Walking a nanobody through substitutions against acyl carrier protein

The target is acyl carrier protein from Candidatus Borkfalkia ceftriaxoniphila, and the binder is a nanobody.

Target sequence: MEAENTVRNIVWQNCNGGEMPELDTELKDLNLDSLSFIAVIVGLEEAFGFEFKDEELNVYGYRTVRDLLSRVQKSREDITCII

Starting binder sequence: QVQLVESGGGVVQPGRSLRLSCAASGSIDSIAKMGWYRQAPGKQRELVASILIRGGRINYADSVKGRFTISRDNSKNTMYLQMNSLKPEDTAVYYCYAIVLRYEDDYFEGAGRYWGQGTQVTVSS

Modelled complex:
């Protein structure tokens, strides 16, 4: 719940205005250019304390906002496995 | 392609200052983010400071806030890290890095991280 809202807010801050995106909103419908997409990625890294792999820095690897949330949630599981 | 070259490292006493430089060359107009990481022996690499090119948002690690300042020159080819009030725990190899956009046939293809060779900073009495 908190992570969901954080991800939605980060995406929203890097869009051309409008309403806060829903989880099922497709990223292509948000008109994110390449720099805005990287700003989203960096925002997620900073907020959740992990780094995306280089191959994950591609907008076409994510269809919806939910896909970004799922990737963030996977990083939290990976940290648990390390411990 | 981007090449990053660090300079300005050295050995200093606690409480002193150093200024690190990172010169960028190549496809510099495709840089989306620049920053500094450091790695001490036996420790994981950690973010020190970064600048997001769109909007200029700066981020610092908590351990360096108030002591370190990241900046860029007017040409945007060189980034600096001013390190004041240095402590022994700041001893590390400091790496400049950049996130660089990749394009194929004028379409955004993704991004990659590019790293400098590193410059040693040692804070010791």
């Amino acid at each position: 719940m908190e992570a969901e809202n954080t991800v939605r807010n980060i995406v929203w801050q890097n869009c051309n205005g409008g309403e806060m995106p829903e989880l099922d909103t497709e990223l292509k419908d948000l008109n994110l250019d390449s720099l805005s997409f990287i700003a989203v990625i960096v925002g997620l890294e900073e907020a959740f304390g992990f780094e995306f792999k280089d191959e994950e820095l591609n907008v076409y690897g994510y269809r919806t906002v939910r896909d970004l949330l799922s990737r963030v949630q996977k990083s939290r599981e990976d940290i648990t496995c390390i411990i | 392609q981007v090449q990053l070259v660090e300079s300005g490292g050295g050995v200093v006493q606690p409480g002193r200052s150093l200024r690190l430089s990172c010169a960028a060359s190549g496809s510099i107009d495709s840089i989306a983010k620049m920053g500094w990481y450091r790695q001490a022996p036996g420790k994981q690499r950690e973010l020190v400071a970064s600048i997001l090119i769109r909007g200029g948002r700066i981020n610092y690690a908590d351990s360096v806030k108030g002591r370190f300042t990241i900046s860029r020159d007017n040409s945007k080819n060189t980034m600096y890290l001013q390190m004041n009030s240095l402590k022994p725990e700041d001893t590390a190899v400091y790496y400049c890095y950049a996130i660089v956009l990749r394009y194929e046939d004028d379409y955004f293809e993704g991004a990659g991280r590019y790293w400098g060779q590193g410059t040693q900073v040692t804070v010791s009495s």

Every structure and every outcome described here is computed by a prediction model; nothing has been measured in an assay. Residues are numbered sequentially along each chain, not by an antibody scheme.

The first mutant takes the starting design as its baseline and carries Ala32Phe/Ser50Tyr. Ala32, in the binder's CDR1, rests against the target's Ile38, while Ser50, in CDR2, only grazes the target's Glu46. Given Ala32Phe/Ser50Tyr, the model would expect binding that is greatly diminished. It no longer settles on a trustworthy placement, so there are no new contacts to read. Both substitutions put a large aromatic ring where a small side chain sat, and crowding is a plausible cause, but the pair cannot be split. The starting design remains the baseline.

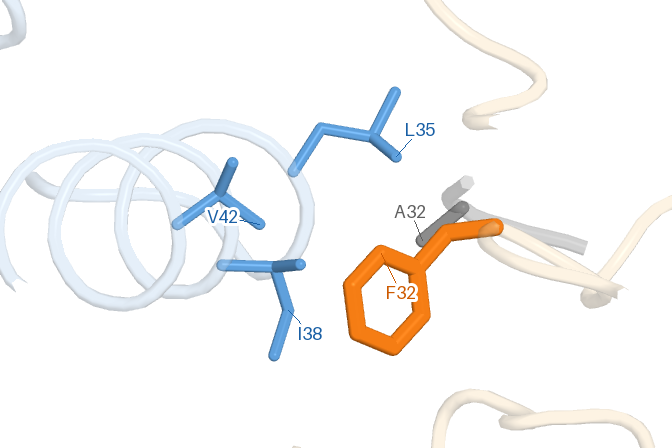
Close-up of Ala32Phe, with the old side chain in gray, the new one in orange and the target's Leu35, Ile38 and Val42 in blue. Only one of the repeated predictions is pictured each time, with dashes for its possible hydrogen bonds; only those that persist from model to model count as bonds in the text.

The next mutant is Lys33His, also in the binder's CDR1. Lys33 lies against Val42 of the target. In terms of binding the target, Lys33His presumably makes the binder superior to the running best. His33 still lies against Val42, and elsewhere two contacts disappear: the hydrogen bond from the binder's Tyr37 to the target's Glu51, and the salt bridge from the binder's Arg113 to the target's Asp54. The contacts therefore do not explain the predicted gain. Lys33His is carried forward as the new baseline.

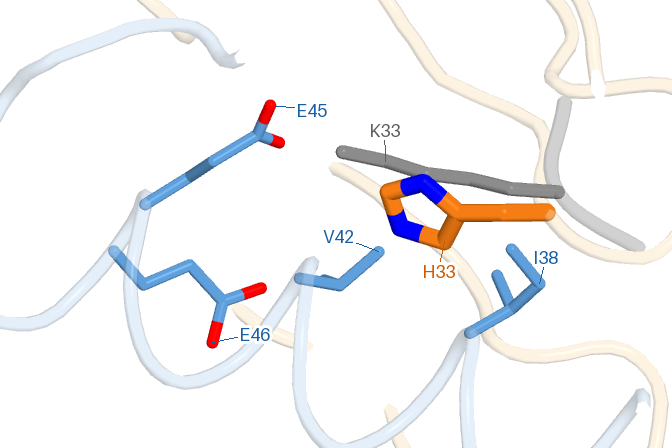
Close-up of Lys33His with the target's Ile38, Val42, Glu45 and Glu46.

Arg113Asn changes a CDR3 residue with several jobs. In the baseline, the side chain of Arg113 forms a salt bridge with the target's Glu45 and a hydrogen bond to the backbone of Phe52, while its own backbone hydrogen-bonds to Asp54. It would seem that Arg113Asn leaves affinity for the target much lower, by the model's estimate. No reliable placement comes out, so the new contacts are unknown. Asparagine is shorter and uncharged, so it cannot form the salt bridge with Glu45, which probably matters here. The baseline is unchanged.

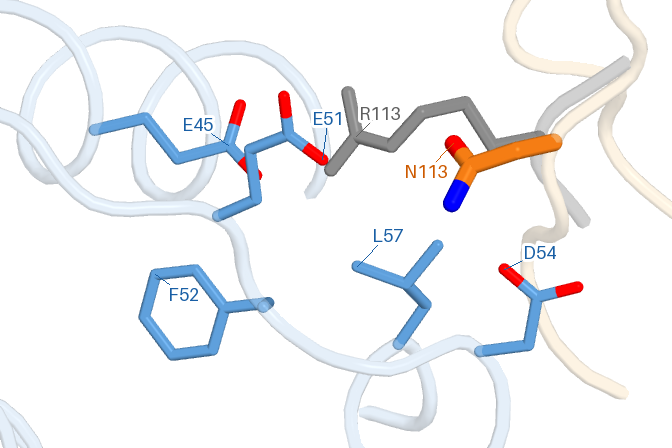
Arg113Asn laid onto the earlier design's pose, with the target's Glu45, Glu51, Phe52, Asp54 and Leu57.

Tyr103Arg is another CDR3 substitution. Tyr103 hydrogen-bonds to the target's Ser34. After Tyr103Arg, the binder is predicted to show parity in affinity with the running best. Arg103 makes only slight contact with Ser34, and the backbone hydrogen bond from the binder's Glu109 to the target's Asn58 is lost as well. On this evidence the Ser34 hydrogen bond contributes little that arginine cannot make up for, though the contacts do not show how. With no predicted advantage, the mutant is set aside and the baseline stands.

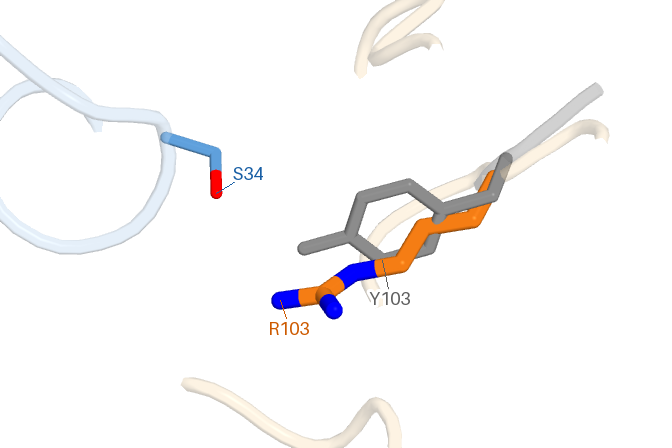
Close-up of Tyr103Arg beside the target's Ser34.

Ala32His/Phe108Leu pairs a CDR1 substitution with one in CDR3. Ala32 rests on the target's Ile38, and Phe108 covers Ser34, Phe37 and Val59. Checked Ala32His/Phe108Leu in silico; looks like a severe binder downgrade. Once more the model gives no dependable placement. Histidine is bulkier and more polar than alanine beside Ile38, and leucine lacks the aromatic ring of phenylalanine, so either change could be harmful; this mutant cannot say which one is. The baseline still differs from the start only by Lys33His.

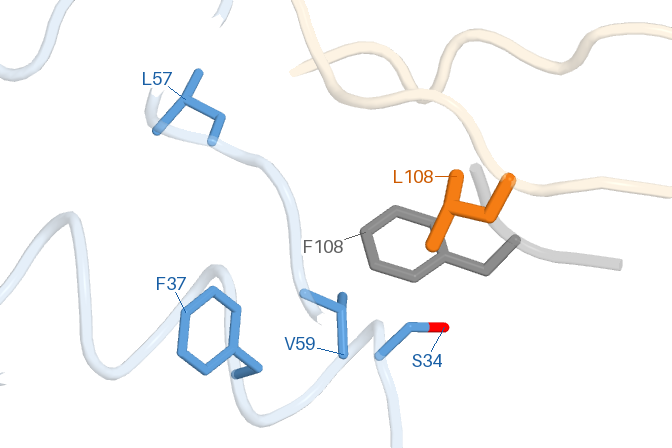
Close-up of Phe108Leu with the target's Ser34, Phe37, Leu57 and Val59.

Ile99Tyr/Gly112Ser places both substitutions in CDR3. Ile99 lies against the target's Ile38, and Gly112 brushes Asp54 and Leu57. Note: Ile99Tyr/Gly112Ser is expected to strengthen the complex with the target, and by a large margin. Tyr99 now covers Ile38, Val42 and Glu45 and hydrogen-bonds to Glu45, whereas Ser112 has no lasting contact. The binder's Arg113 regains its salt bridge with Asp54 and reaches Leu57, though its backbone hydrogen bond to Asp54 goes. The binder's Glu109 swaps its backbone bond to Asn58 for one with the backbone of Val59, and Ala111 moves off Leu57. Tyrosine's ring and polar hydroxyl suit a spot with both greasy and acidic neighbors, a likely reason for the gain, but the share due to Gly112Ser is unknown. Both substitutions join Lys33His in the new baseline.

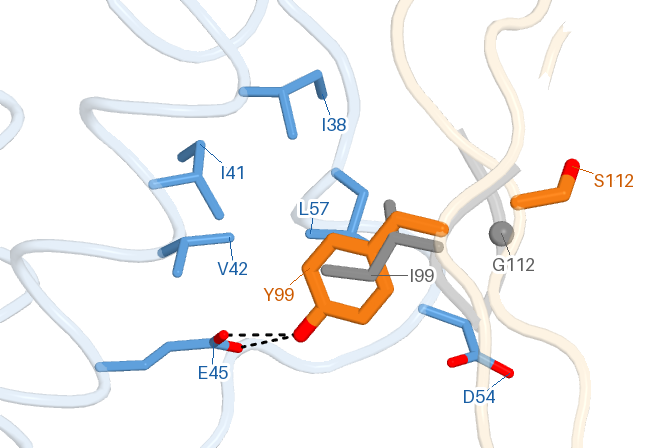
Close-up of Ile99Tyr/Gly112Ser with the target's Ile38, Ile41, Val42, Glu45, Asp54 and Leu57.

Phe108Ser tests the CDR3 phenylalanine without a partner. In the baseline, Phe108 covers the target's Ser34, Phe37 and Val59. Given Phe108Ser, the model would expect binding that is diminished. Ser108 merely grazes Tyr60. The binder's Ala111 picks up contact with Ile38, but Leu101 loses its own contact there, and Glu109 loses its backbone bond with Val59. Serine is small and polar, so it probably cannot replace the hydrophobic cover that phenylalanine provides. Phe108 stays in the baseline.

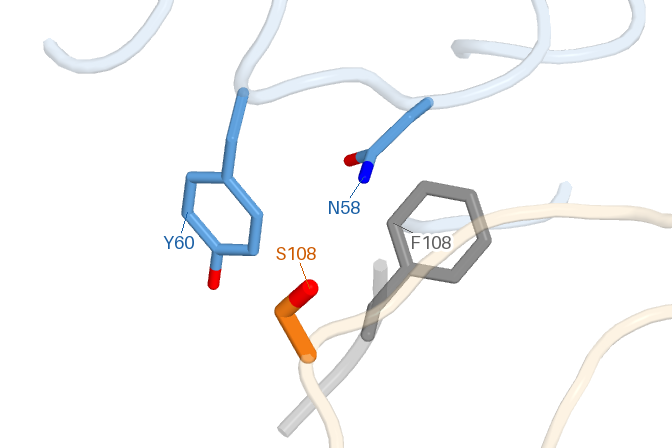
Phe108Ser, with the old binder laid onto the new pose, near the target's Asn58 and Tyr60.

Tyr99Asn returns to the CDR3 position that now holds tyrosine. Tyr99 covers the target's Ile38, Val42 and Glu45 and hydrogen-bonds to Glu45. In terms of binding the target, Tyr99Asn presumably makes the binder inferior to the running best. Asn99 only skims Ile38 and Val42. The binder's Leu52 also comes away from Val42, and Arg113 loses both its bond to the Phe52 backbone and its salt bridge with Asp54. Asparagine is polar but small and has no ring, so the loss of packing is a reasonable suspect. The baseline keeps Tyr99.

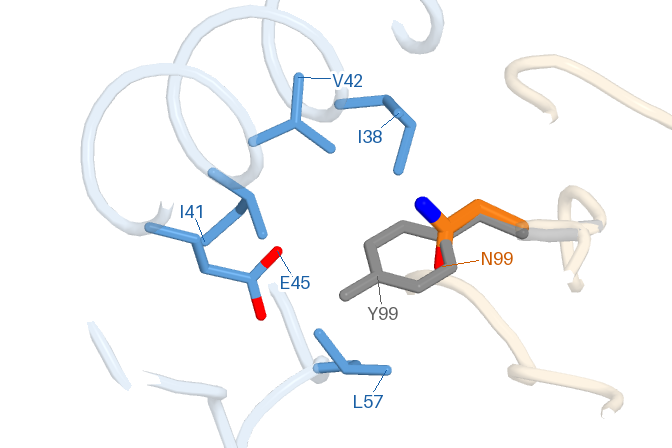
Close-up of Tyr99Asn with the target's Ile38, Ile41, Val42, Glu45 and Leu57.

Ser50Gly/Tyr99Val combines a CDR2 substitution with one in CDR3. In this baseline Ser50 hydrogen-bonds to the target's Glu46, and Tyr99 has the contacts just described. It would seem that Ser50Gly/Tyr99Val leaves affinity for the target lower, again as a prediction. Gly50 has no steady contact, and Val99 touches only Ile38. The binder's Arg113 loses its contacts with Phe52, Asp54 and Leu57, while Ala111 gains one with Leu57. Neither new side chain can hydrogen-bond to an acidic neighbor, which may contribute, but the two effects are not separated. The baseline is kept.

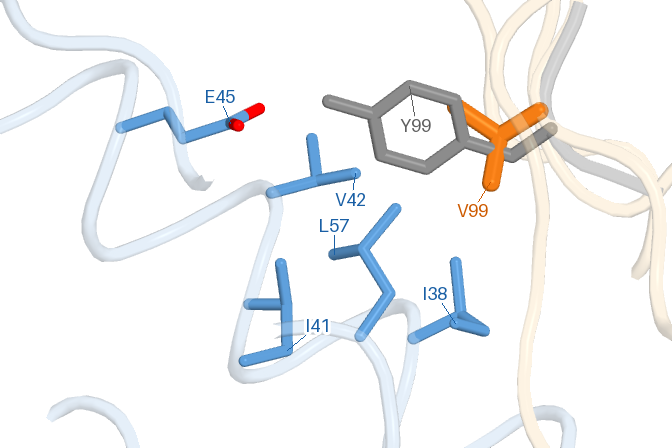
Close-up of Tyr99Val with the target's Ile38, Ile41, Val42, Glu45 and Leu57.

Glu109Asp is a conservative substitution in CDR3. Glu109 bonds backbone to backbone with the target's Val59 and rests against Tyr60. After Glu109Asp, the binder is predicted to show parity in affinity with the running best. Asp109 keeps both contacts. Aspartate has the same charge and is only slightly shorter, and the bond to Val59 comes from the backbone, so an even result makes sense. With nothing gained, the baseline retains Glu109.

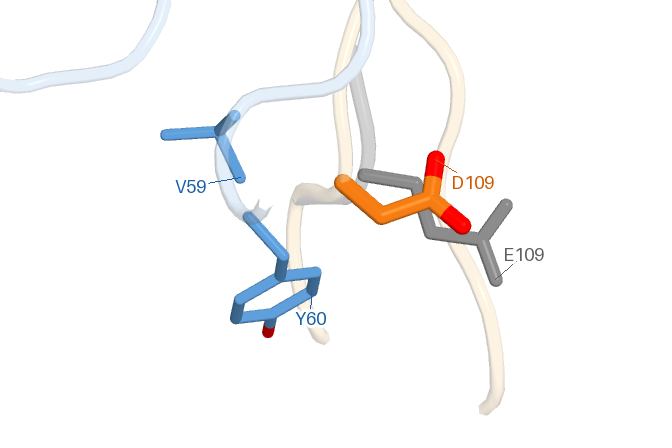
Close-up of Glu109Asp with the target's Val59 and Tyr60.

Tyr103His revisits the CDR3 tyrosine that hydrogen-bonds to the target's Ser34. Checked Tyr103His in silico; looks like a binder downgrade. His103 has no steady contact with the target, although the binder's Ala111 gains one with Ile38. Losing the Ser34 bond cannot be the whole explanation, because Tyr103Arg lost it too and came out level, albeit against an earlier baseline. The contacts leave that difference unexplained. Tyr103 remains.

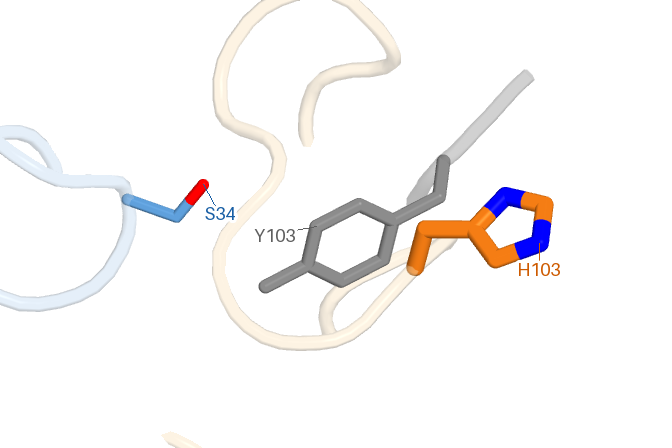
Close-up of Tyr103His beside the target's Ser34.

Phe108Leu now appears without a partner. Phe108 covers the target's Ser34, Phe37 and Val59. Note: Phe108Leu is expected to weaken the complex with the target. Leu108 still reaches the same three residues, and the only listed loss is contact between the binder's Leu101 and the target's Leu35. Leucine is hydrophobic but smaller and not aromatic, so it may fill the site less well than phenylalanine. The baseline goes on with Phe108.

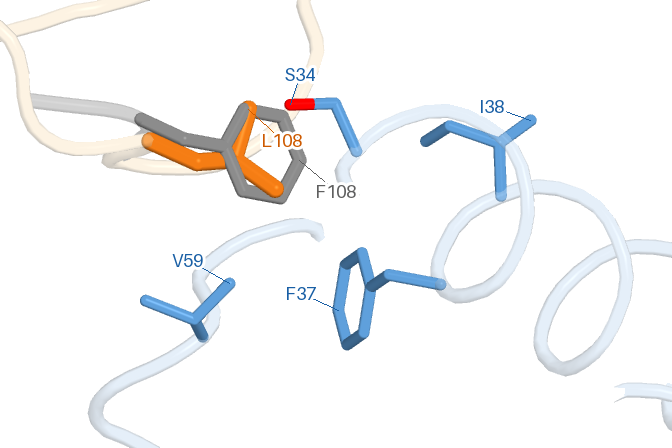
Close-up of Phe108Leu with the target's Ser34, Phe37, Ile38 and Val59.

Asn59Asp/Ala111Tyr changes one residue in CDR2 and one in CDR3. Asn59 rests against the target's Glu46, and Ala111 bonds backbone to backbone with Leu57. Given Asn59Asp/Ala111Tyr, the model would expect binding that is greatly diminished. Tyr111 actually adds contacts, covering Phe37 and Ile38 and hydrogen-bonding to the backbones of Ser34 and Ile38, and it keeps the Leu57 bond. Asp59, however, puts a negative charge near the negative Glu46, and the binder's Arg57 loses its salt bridge with that residue. Repulsion is a likely contributor, though Ala111Tyr may also do harm. Neither substitution is kept.

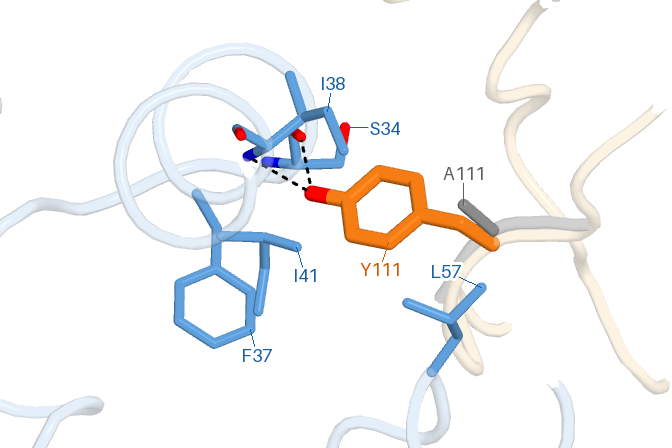
Close-up of Ala111Tyr with the target's Ser34, Phe37, Ile38, Ile41 and Leu57.

Tyr107His/Ala111Leu lies wholly in CDR3. Tyr107 just reaches the target's Tyr60, and Ala111 has its backbone bond with Leu57. In terms of binding the target, Tyr107His/Ala111Leu presumably makes the binder inferior to the running best. His107 has no steady contact, whereas Leu111 covers Phe37, Ile38, Ile41 and Leu57 and keeps the backbone bond. Meanwhile the binder's Arg54 loses its salt bridge with Asp33 and its hydrogen bond to Ser36. Those lost polar contacts may outweigh the added greasy ones, but which substitution is responsible stays open. The baseline does not change.

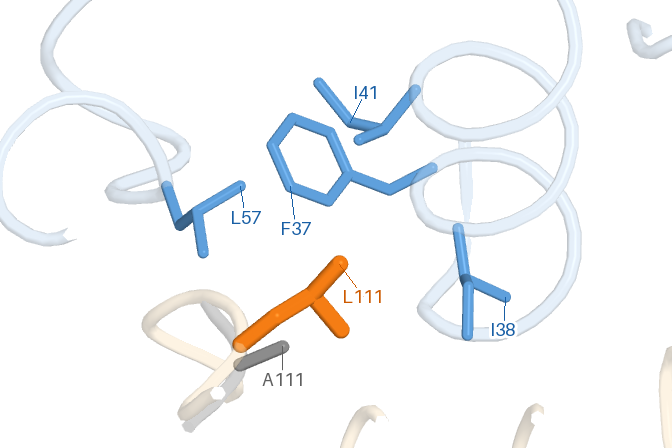
Close-up of Ala111Leu with the target's Phe37, Ile38, Ile41 and Leu57.

Tyr99Leu tries a plain hydrophobic side chain in place of the CDR3 tyrosine that covers the target's Ile38, Val42 and Glu45 and hydrogen-bonds to Glu45. It would seem that Tyr99Leu leaves predicted affinity for the target lower. Leu99 touches Ile38, Val42 and Leu57 only lightly. The binder's Ser50 loses its bond to Glu46 and Arg113 its salt bridge with Asp54, while new hydrogen bonds form from Tyr37 to Glu51 and from Glu109 to Asn58. Leucine has neither a ring nor a polar group to offer Glu45, which probably accounts for part of the loss. Tyr99 is retained.

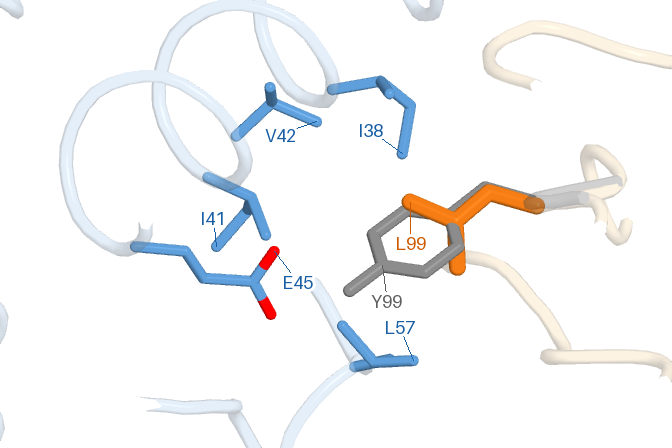
Close-up of Tyr99Leu with the target's Ile38, Ile41, Val42, Glu45 and Leu57.

Tyr99Pro/Gly110Ser alters two CDR3 positions. Tyr99 has the contacts given above, and Gly110 skims the target's Leu57, Asn58 and Val59. After Tyr99Pro/Gly110Ser, the binder is predicted to show a large loss in affinity relative to the running best. The model finds no placement it trusts, so the new contacts cannot be described. Proline lacks tyrosine's ring and hydroxyl, a probable part of the problem, but the role of Gly110Ser cannot be told apart. The baseline stays put.

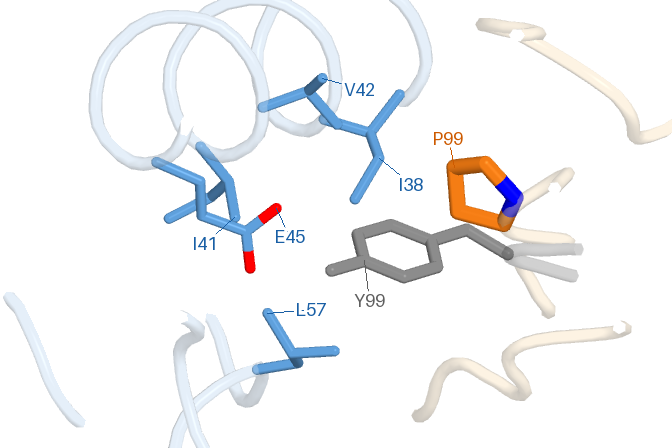
Close-up of Tyr99Pro with the target's Ile38, Ile41, Val42, Glu45 and Leu57.

Arg54Met/Arg113Trp removes two arginines, one from CDR2 and one from CDR3. Arg54 forms a salt bridge with the target's Asp33, hydrogen-bonds to Ser36 and lies on Leu35. Arg113 forms salt bridges with Glu45 and Asp54, bonds to the Phe52 backbone and lies on Leu57. Checked Arg54Met/Arg113Trp in silico; looks like a drastic binder downgrade. No dependable placement results. Both replacements are uncharged, so neither can restore the salt bridges to the acidic residues, the likeliest reason, though the two losses are not separated. The baseline is unchanged.

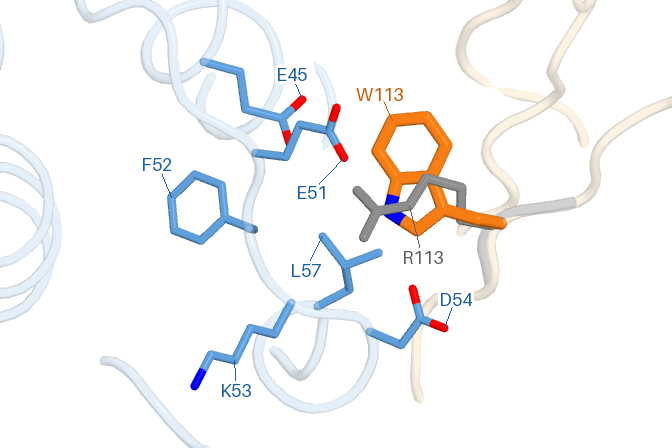
Arg113Trp laid onto the earlier design's pose, with the target's Glu45, Glu51, Phe52, Lys53, Asp54 and Leu57.

The overall best is therefore the starting design with Lys33His, Ile99Tyr and Gly112Ser, predicted to bind far better than the start.

Final binder sequence: QVQLVESGGGVVQPGRSLRLSCAASGSIDSIAHMGWYRQAPGKQRELVASILIRGGRINYADSVKGRFTISRDNSKNTMYLQMNSLKPEDTAVYYCYAYVLRYEDDYFEGASRYWGQGTQVTVSS

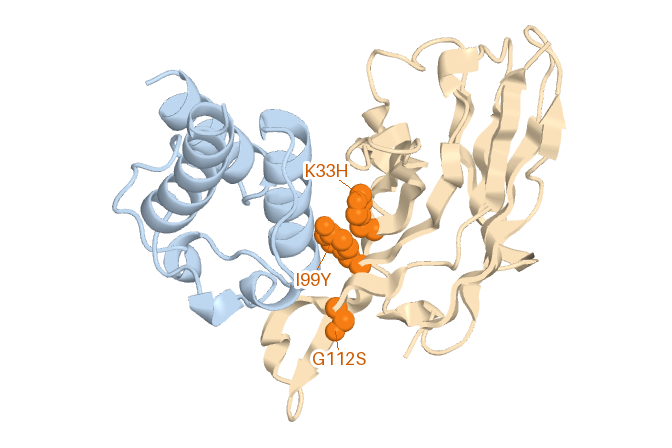
The whole final complex, with the target in pale blue, the binder in pale orange and the side chains that differ from the start as orange spheres.

Taken together, the predictions favor a binder that offers this target both greasy surface and positive charge. Position 99 wants tyrosine, which covers Ile38 and Val42 while bonding to Glu45; isoleucine in the start, and asparagine, valine, leucine and proline later, all fared worse, some of them with a partner substitution. Position 108 wants phenylalanine against Ser34, Phe37 and Val59, since leucine and serine each lose ground alone. Position 113 wants arginine facing Glu45 and Asp54, and Arg54 probably matters in the same way beside Asp33, though it was replaced only together with Arg113. Histidine is preferred to lysine at position 33, for reasons the contacts do not reveal. Position 109 tolerates aspartate or glutamate, and position 103 accepts arginine but not histidine.

What to avoid is negative charge near Glu46, and probably bulk at position 32, although both warnings rest on paired substitutions. Larger side chains at position 111 gain contacts without any predicted benefit, again only in pairs, a reminder that more contacts need not mean a better binder.